Recognition of acylphosphatase by a designed minibinder

Acylphosphatase is a small enzyme that hydrolyzes acyl phosphates. The site considered here comprised an exposed beta strand and the helix beside it.

Target sequence: MTMKIRAIVTVKGLVQGVAFRHHTVLQGNQLRVTGWVKNLPNGDVQGCFEGDETDVQALVEWCHHGPSRARVDRVIVERKSFRGEFDTFDVRY

Starting minibinder, 86 residues: EVVYVYHRRNAVRLGRILRRNPGARRYVASGRDRARQESRLRSLLRRHGFSREEASEVVLVFAHSSVRGFFRSARRAGEEDARRRR

All structures and effects on binding described here came from computational prediction, not from experiment.

In the starting model, the binder's first strand lay along the target's strand, with backbone hydrogen bonds from binder V3 and Y4 to target V77, Y6 to target V75, and the nearby R8 to target D73. The binder's fifth helix rested on target H65. This design served as the current lead until a mutant outranked it.

The first mutant, V3->E with S66->N, was predicted to bind far worse. Binder V3 had paired with target V77 and leaned on target R79, while binder S66 had hydrogen-bonded through its backbone to target E61. No reliable bound arrangement emerged, leaving the responsible substitution unknown.

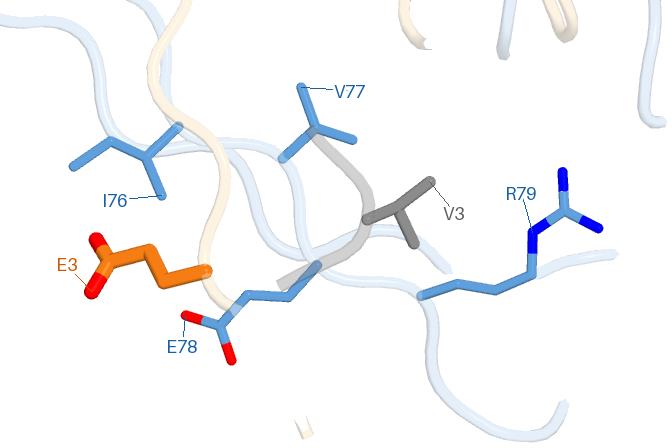
V3->E overlaid on the earlier pose near target I76 to R79, with the old side chain gray, the new one orange and target residues blue. Each close-up shows one of several predicted models, with close polar atoms joined by dashes; some don't hold up in repeat predictions, and the text doesn't count them.

R8->G with R76->I also ranked far worse. Binder R8 had packed against target V72 and D73, and binder R76 against target H65. The mutant could not be placed with confidence. Glycine removes a side chain and isoleucine shortens its reach, so either contact may have suffered.

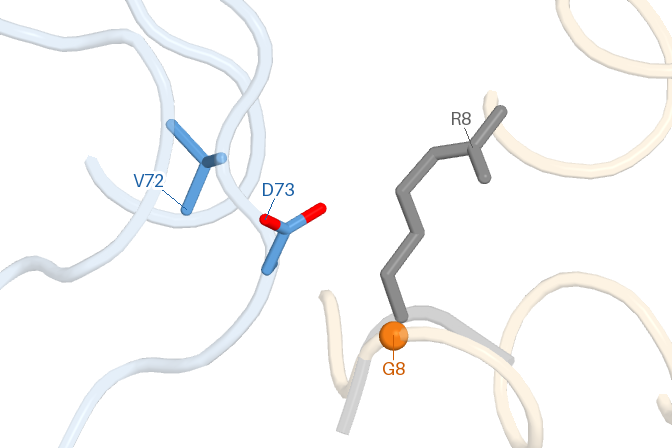
R8->G on the earlier pose, beside target V72 and D73.

H7->W with A77->K was computed to be strongly unfavorable. Binder H7 had rested on target R74, and binder A77 had grazed target H65. Both replacements were larger and might have crowded the interface, but the resulting geometry was too uncertain to tell.

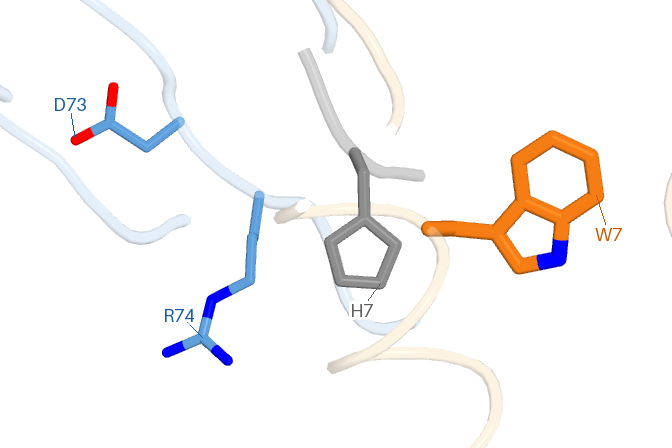
H7->W on the earlier pose, beside target D73 and R74.

Combining V61->I and S65->D was expected to hurt greatly. Binder V61 had only brushed target H64, as binder S65 had target Q57 and E61. No dependable complex was obtained, although repulsion between the new aspartate and target E61 was one plausible cause.

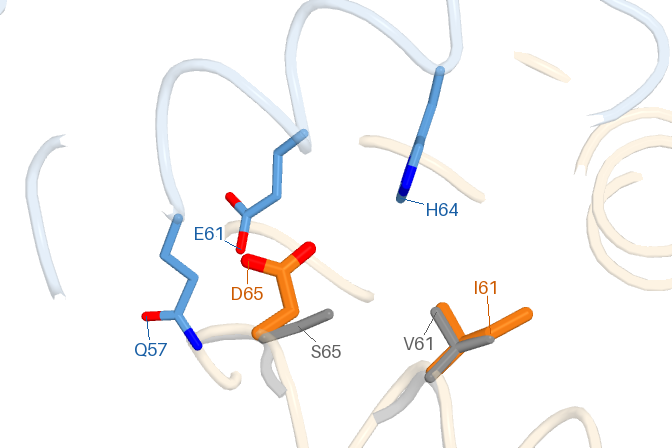
V61->I and S65->D on the earlier pose, with target Q57, E61 and H64.

Y6->Q with R84->E ranked far worse. Binder Y6 had packed against target H64 and V75, bridging helix and strand, while binder R84 had sat near the likewise positive target R71. The mutant's placement was uncertain. Reversing that charge should have eased repulsion, which suggested that losing the aromatic ring outweighed any benefit.

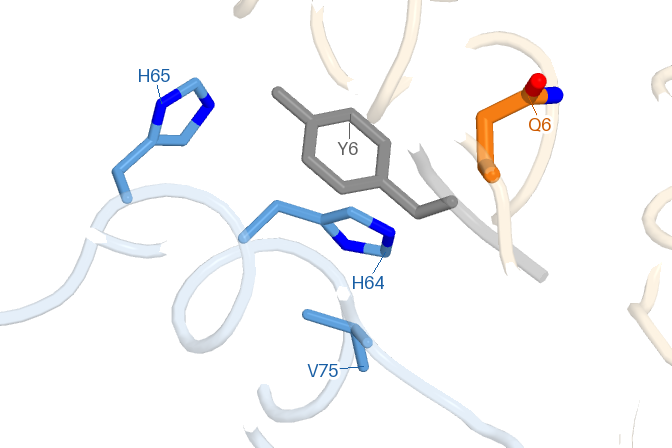
Y6->Q with target H64, H65 and V75.

H7->D with E57->R was predicted to bind far better. Where binder H7 had packed against target R74, D7 only skimmed target D73 and R74; binder position 57 had no lasting contact before or after. Elsewhere, binder V2 gained a backbone hydrogen bond to target R79 and left target I76, while binder V3 released target V77 and R79. Binder V5 gained packing on target R74, and binder S73 a hydrogen bond to target H64. An acid near target R74 may have encouraged this strand pairing, but neither substitution was tested alone. Both were carried forward in the current lead.

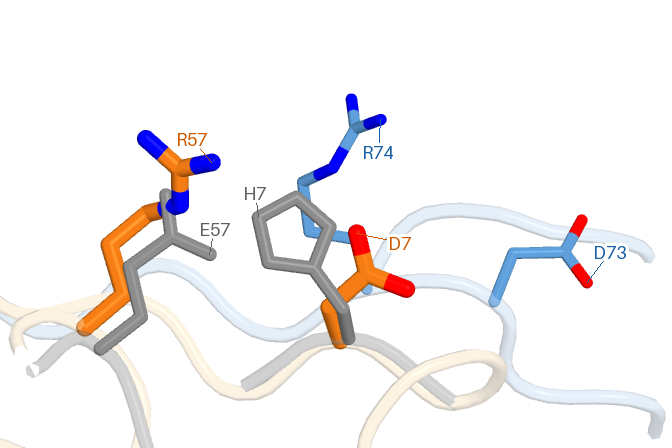
H7->D and E57->R, shown with target D73 and R74.

The mutant bearing Y4->V and S73->T ranked far worse. Binder Y4 had paired with target V77 and covered both V77 and R79, whereas valine met target R74 as the binder shifted. Threonine merely packed against target H64, where serine had hydrogen-bonded to target H64 and H65. The backbone bond to target R79 also vanished, so both halves of the site were disturbed.

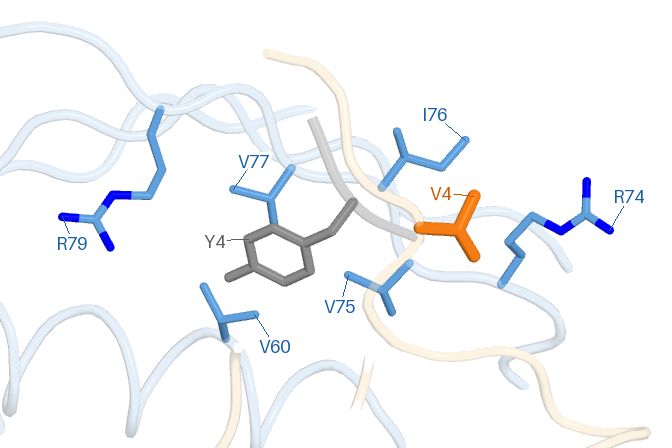
Y4->V with target V60, R74 to V77, and R79.

S65->F with R76->K was computed to be highly unfavorable. Binder S65 had hardly reached target Q57, but phenylalanine pressed against target E61 and H64. Lysine kept arginine's contact with target H65. These contacts did not explain the decline, though they showed that added packing need not improve a prediction.

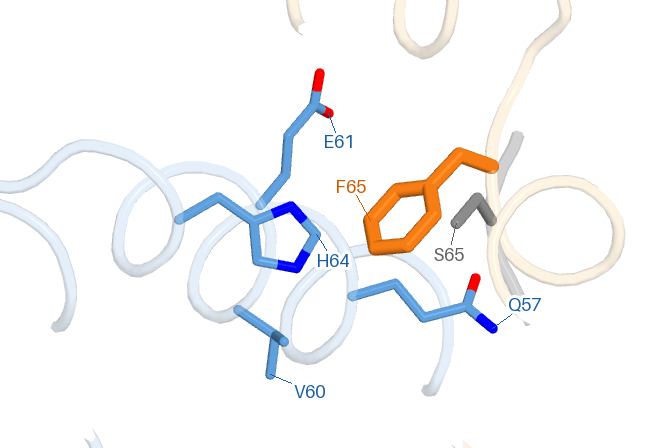
S65->F with target Q57, V60, E61 and H64.

Together, R16->E and D33->S were expected to help. Neither binder position touched the target consistently, before or after, yet binder E1 gained a salt bridge to target K80. The effect was presumably indirect, perhaps through the binder's fold or charge distribution. Both substitutions joined the current lead.

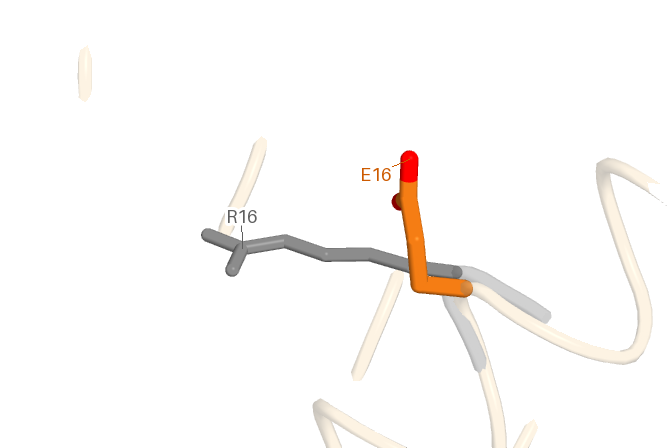
R16->E, with no target residue near enough to be drawn.

Y4->A with S73->D was predicted to bind far worse. Alanine removed the ring that had covered target V77, and aspartate put a charge where binder S73 had hydrogen-bonded to target H64 and H65. Either could explain why no convincing complex formed in the model.

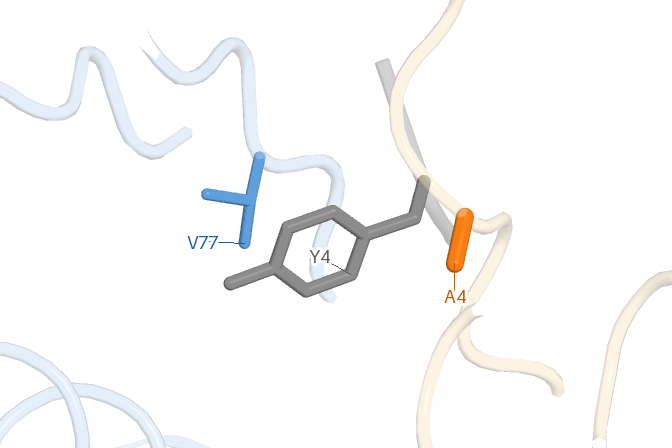
Y4->A on the earlier pose, beside target V77.

Y4->V, now paired with R36->E, ranked far worse. Binder position 4 again traded target V77 for R74, while binder position 36 made no persistent contact. The salt bridge to target K80 was lost, and a new hydrogen bond from binder R84 to the backbone of target A70 did not compensate. The same slip with two different partners implicated the valine.

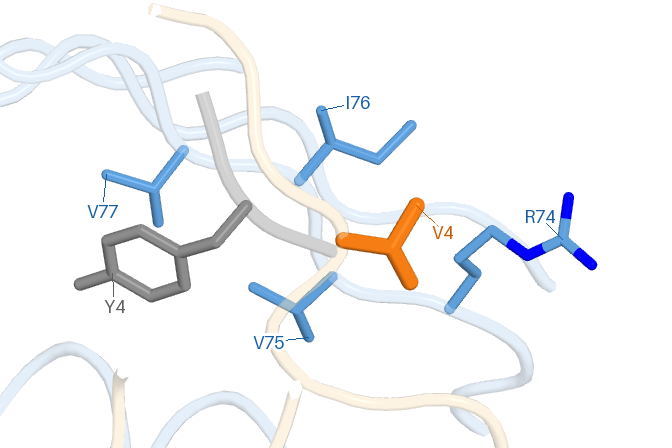
Y4->V with target R74, V75, I76 and V77.

E1->S with H48->N was computed to be roughly neutral. Binder E1 had formed a salt bridge with target K80 while lying near the negative target E78. Serine instead touched and hydrogen-bonded to target E78, possibly an even trade. Binder position 48 stayed out of steady contact, and neither substitution was kept.

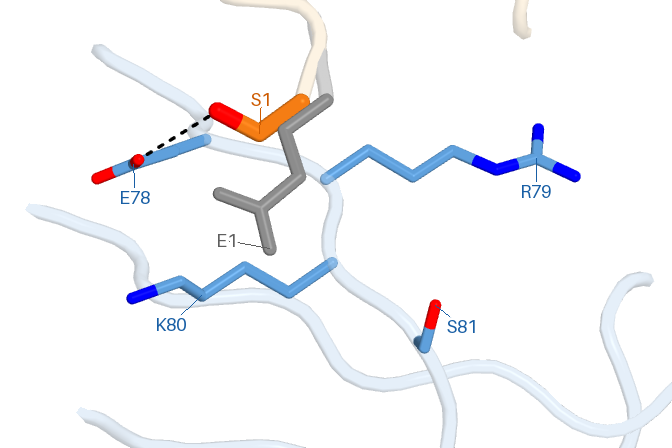
E1->S with target E78, R79, K80 and S81.

Y4->L with Y6->Q was expected to hurt severely. The two binder tyrosines had paired with target V77 and V75 and packed over them, and without these rings the binder found no clear position. Both replacements could still offer backbone hydrogen bonds, suggesting that the side chains helped to hold the pairing.

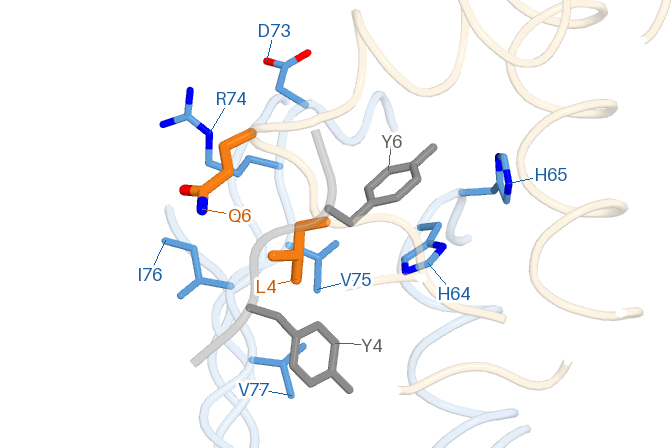
Y4->L and Y6->Q on the earlier pose, with target H64, H65 and D73 to V77.

E1->D with E80->L ranked about level with the current lead. The shorter acid preserved the salt bridge to target K80 and avoided the like charge of target E78. Leucine packed against target H65, which binder E80 had only grazed. These apparently sensible adjustments brought no net predicted gain and were not retained.

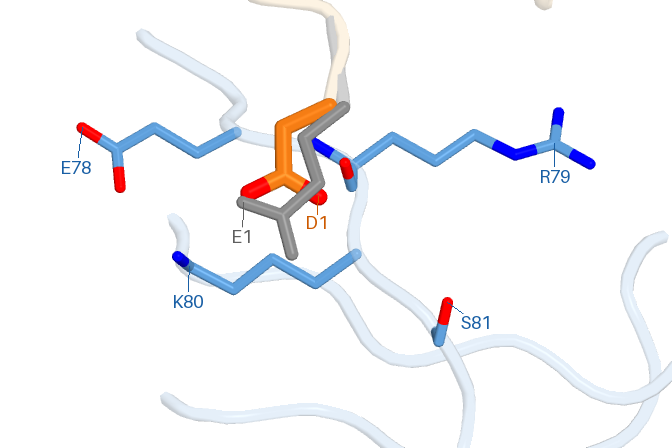
E1->D beside target E78 to S81.

For Y6->N with R76->S, predicted binding was far worse. Binder Y6 had covered target H64 and V75, and binder R76 had lain against target H65. Small polar side chains probably could not supply that surface, although no trustworthy arrangement was available to confirm it.

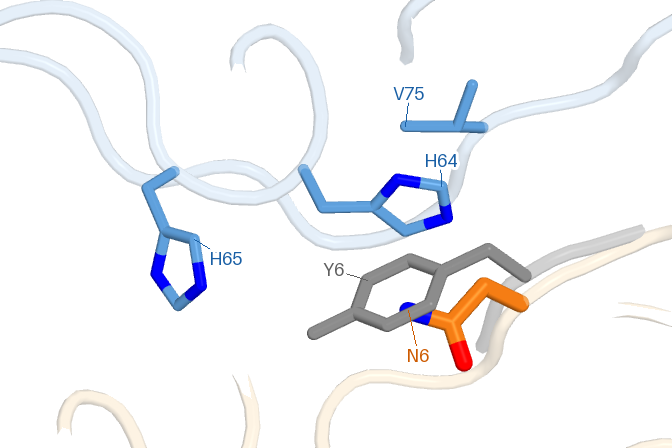
Y6->N with target H64, H65 and V75.

D7->N with R72->K was computed to be very unfavorable. In the current lead, binder D7 formed a salt bridge with target R74, and binder R72 another with target E61. The mutant's position was unresolved. Asparagine removed the first charge and lysine shortened the reach of the second, so either pairing might have mattered.

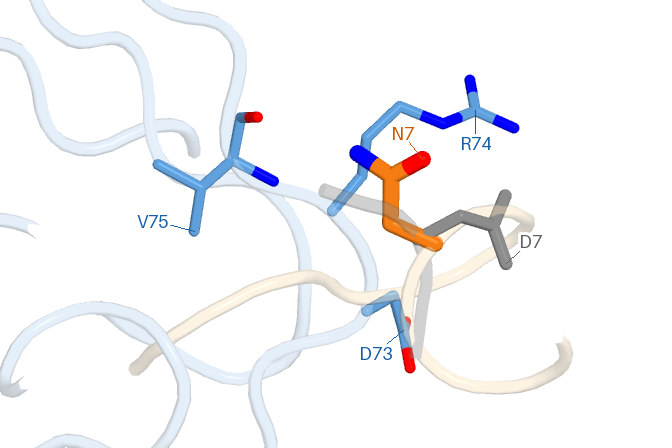
D7->N on the earlier pose, with target D73, R74 and V75.

V3->F with D7->A ranked far worse. Binder V3 had packed against target E78, and alanine could not sustain the salt bridge to target R74. Again the complex was poorly defined. This fitted a need for the acid, though the bulky phenylalanine could also have been responsible.

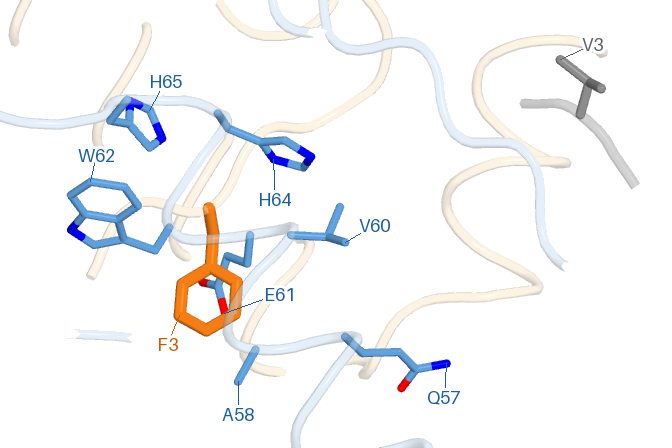
V3->F on the earlier pose, with target residues including E61, W62, H64 and H65.

V3->A with Y4->F was predicted to bind much worse. Alanine trimmed the side chain that had met target E78, while phenylalanine lacked only the hydroxyl of the tyrosine on target V77. The binder could not be located reliably. The earlier contacts gave that hydroxyl no specific role, and alanine's weaker preference for strands was another possible cause.

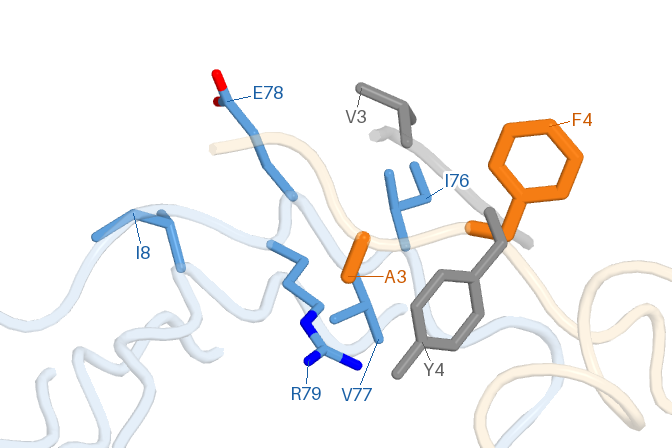
V3->A and Y4->F on the earlier pose, with target I8 and I76 to R79.

Y4->M with A77->T was expected to hurt substantially. Methionine kept the backbone bond and packing with target V77, and threonine, like alanine, scarcely met target H65. However, the backbone bond to target R79 passed from binder V2 to E1, binder V3 left target E78 to pair with V77, and binder H64 lost its bond to target Q57. Preserving local contacts was apparently not enough to keep the neighboring residues aligned.

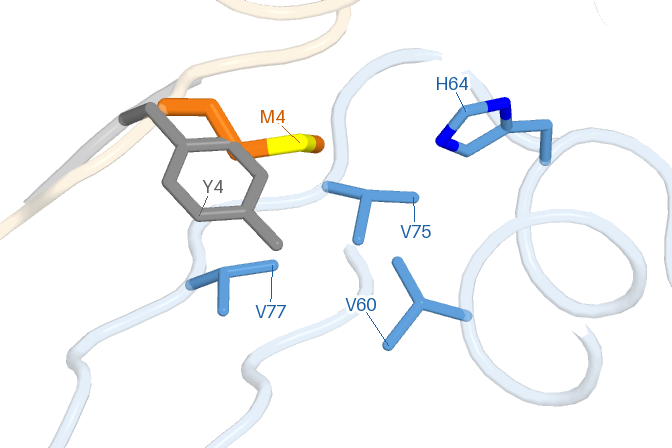
Y4->M with target V60, H64, V75 and V77.

The best design overall carried H7->D, R16->E, D33->S and E57->R. It ranked far better than the start and had a confidently predicted interface.

Final sequence: EVVYVYDRRNAVRLGEILRRNPGARRYVASGRSRARQESRLRSLLRRHGFSREEASRVVLVFAHSSVRGFFRSARRAGEEDARRRR

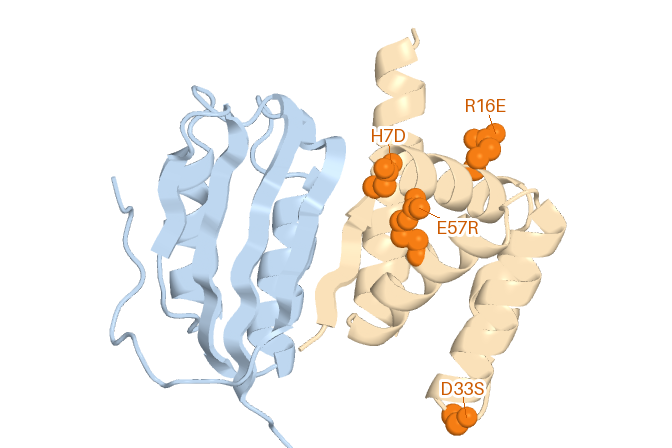
The final complex, with the target pale blue, the binder pale orange and side chains that differ from the start as orange spheres.

The predictions favored a binder that extended the target's sheet, with binder V2, Y4, Y6 and R8 making backbone hydrogen bonds to target R79, V77, V75 and D73, respectively. Tyrosines at binder positions 4 and 6 covered the target valines, and every mutant replacing either ranked far worse, though always alongside a second substitution. Valines at binder positions 3 and 5 added compact packing.

Around this strand, the favored design offered complementary charges: binder D7 for target R74, binder R72 for target E61, and binder E1 for target K80, where aspartate or serine was also tolerated. The target histidines H64 and H65 were met by a small hydroxyl at binder S73, with the long arginine at binder position 76 resting on target H65. The predictions argued against replacing the tyrosines, removing the acid at position 7, disturbing the strand alignment, or putting bulk or negative charge at binder position 65, while leaving room for gains from substitutions outside the interface.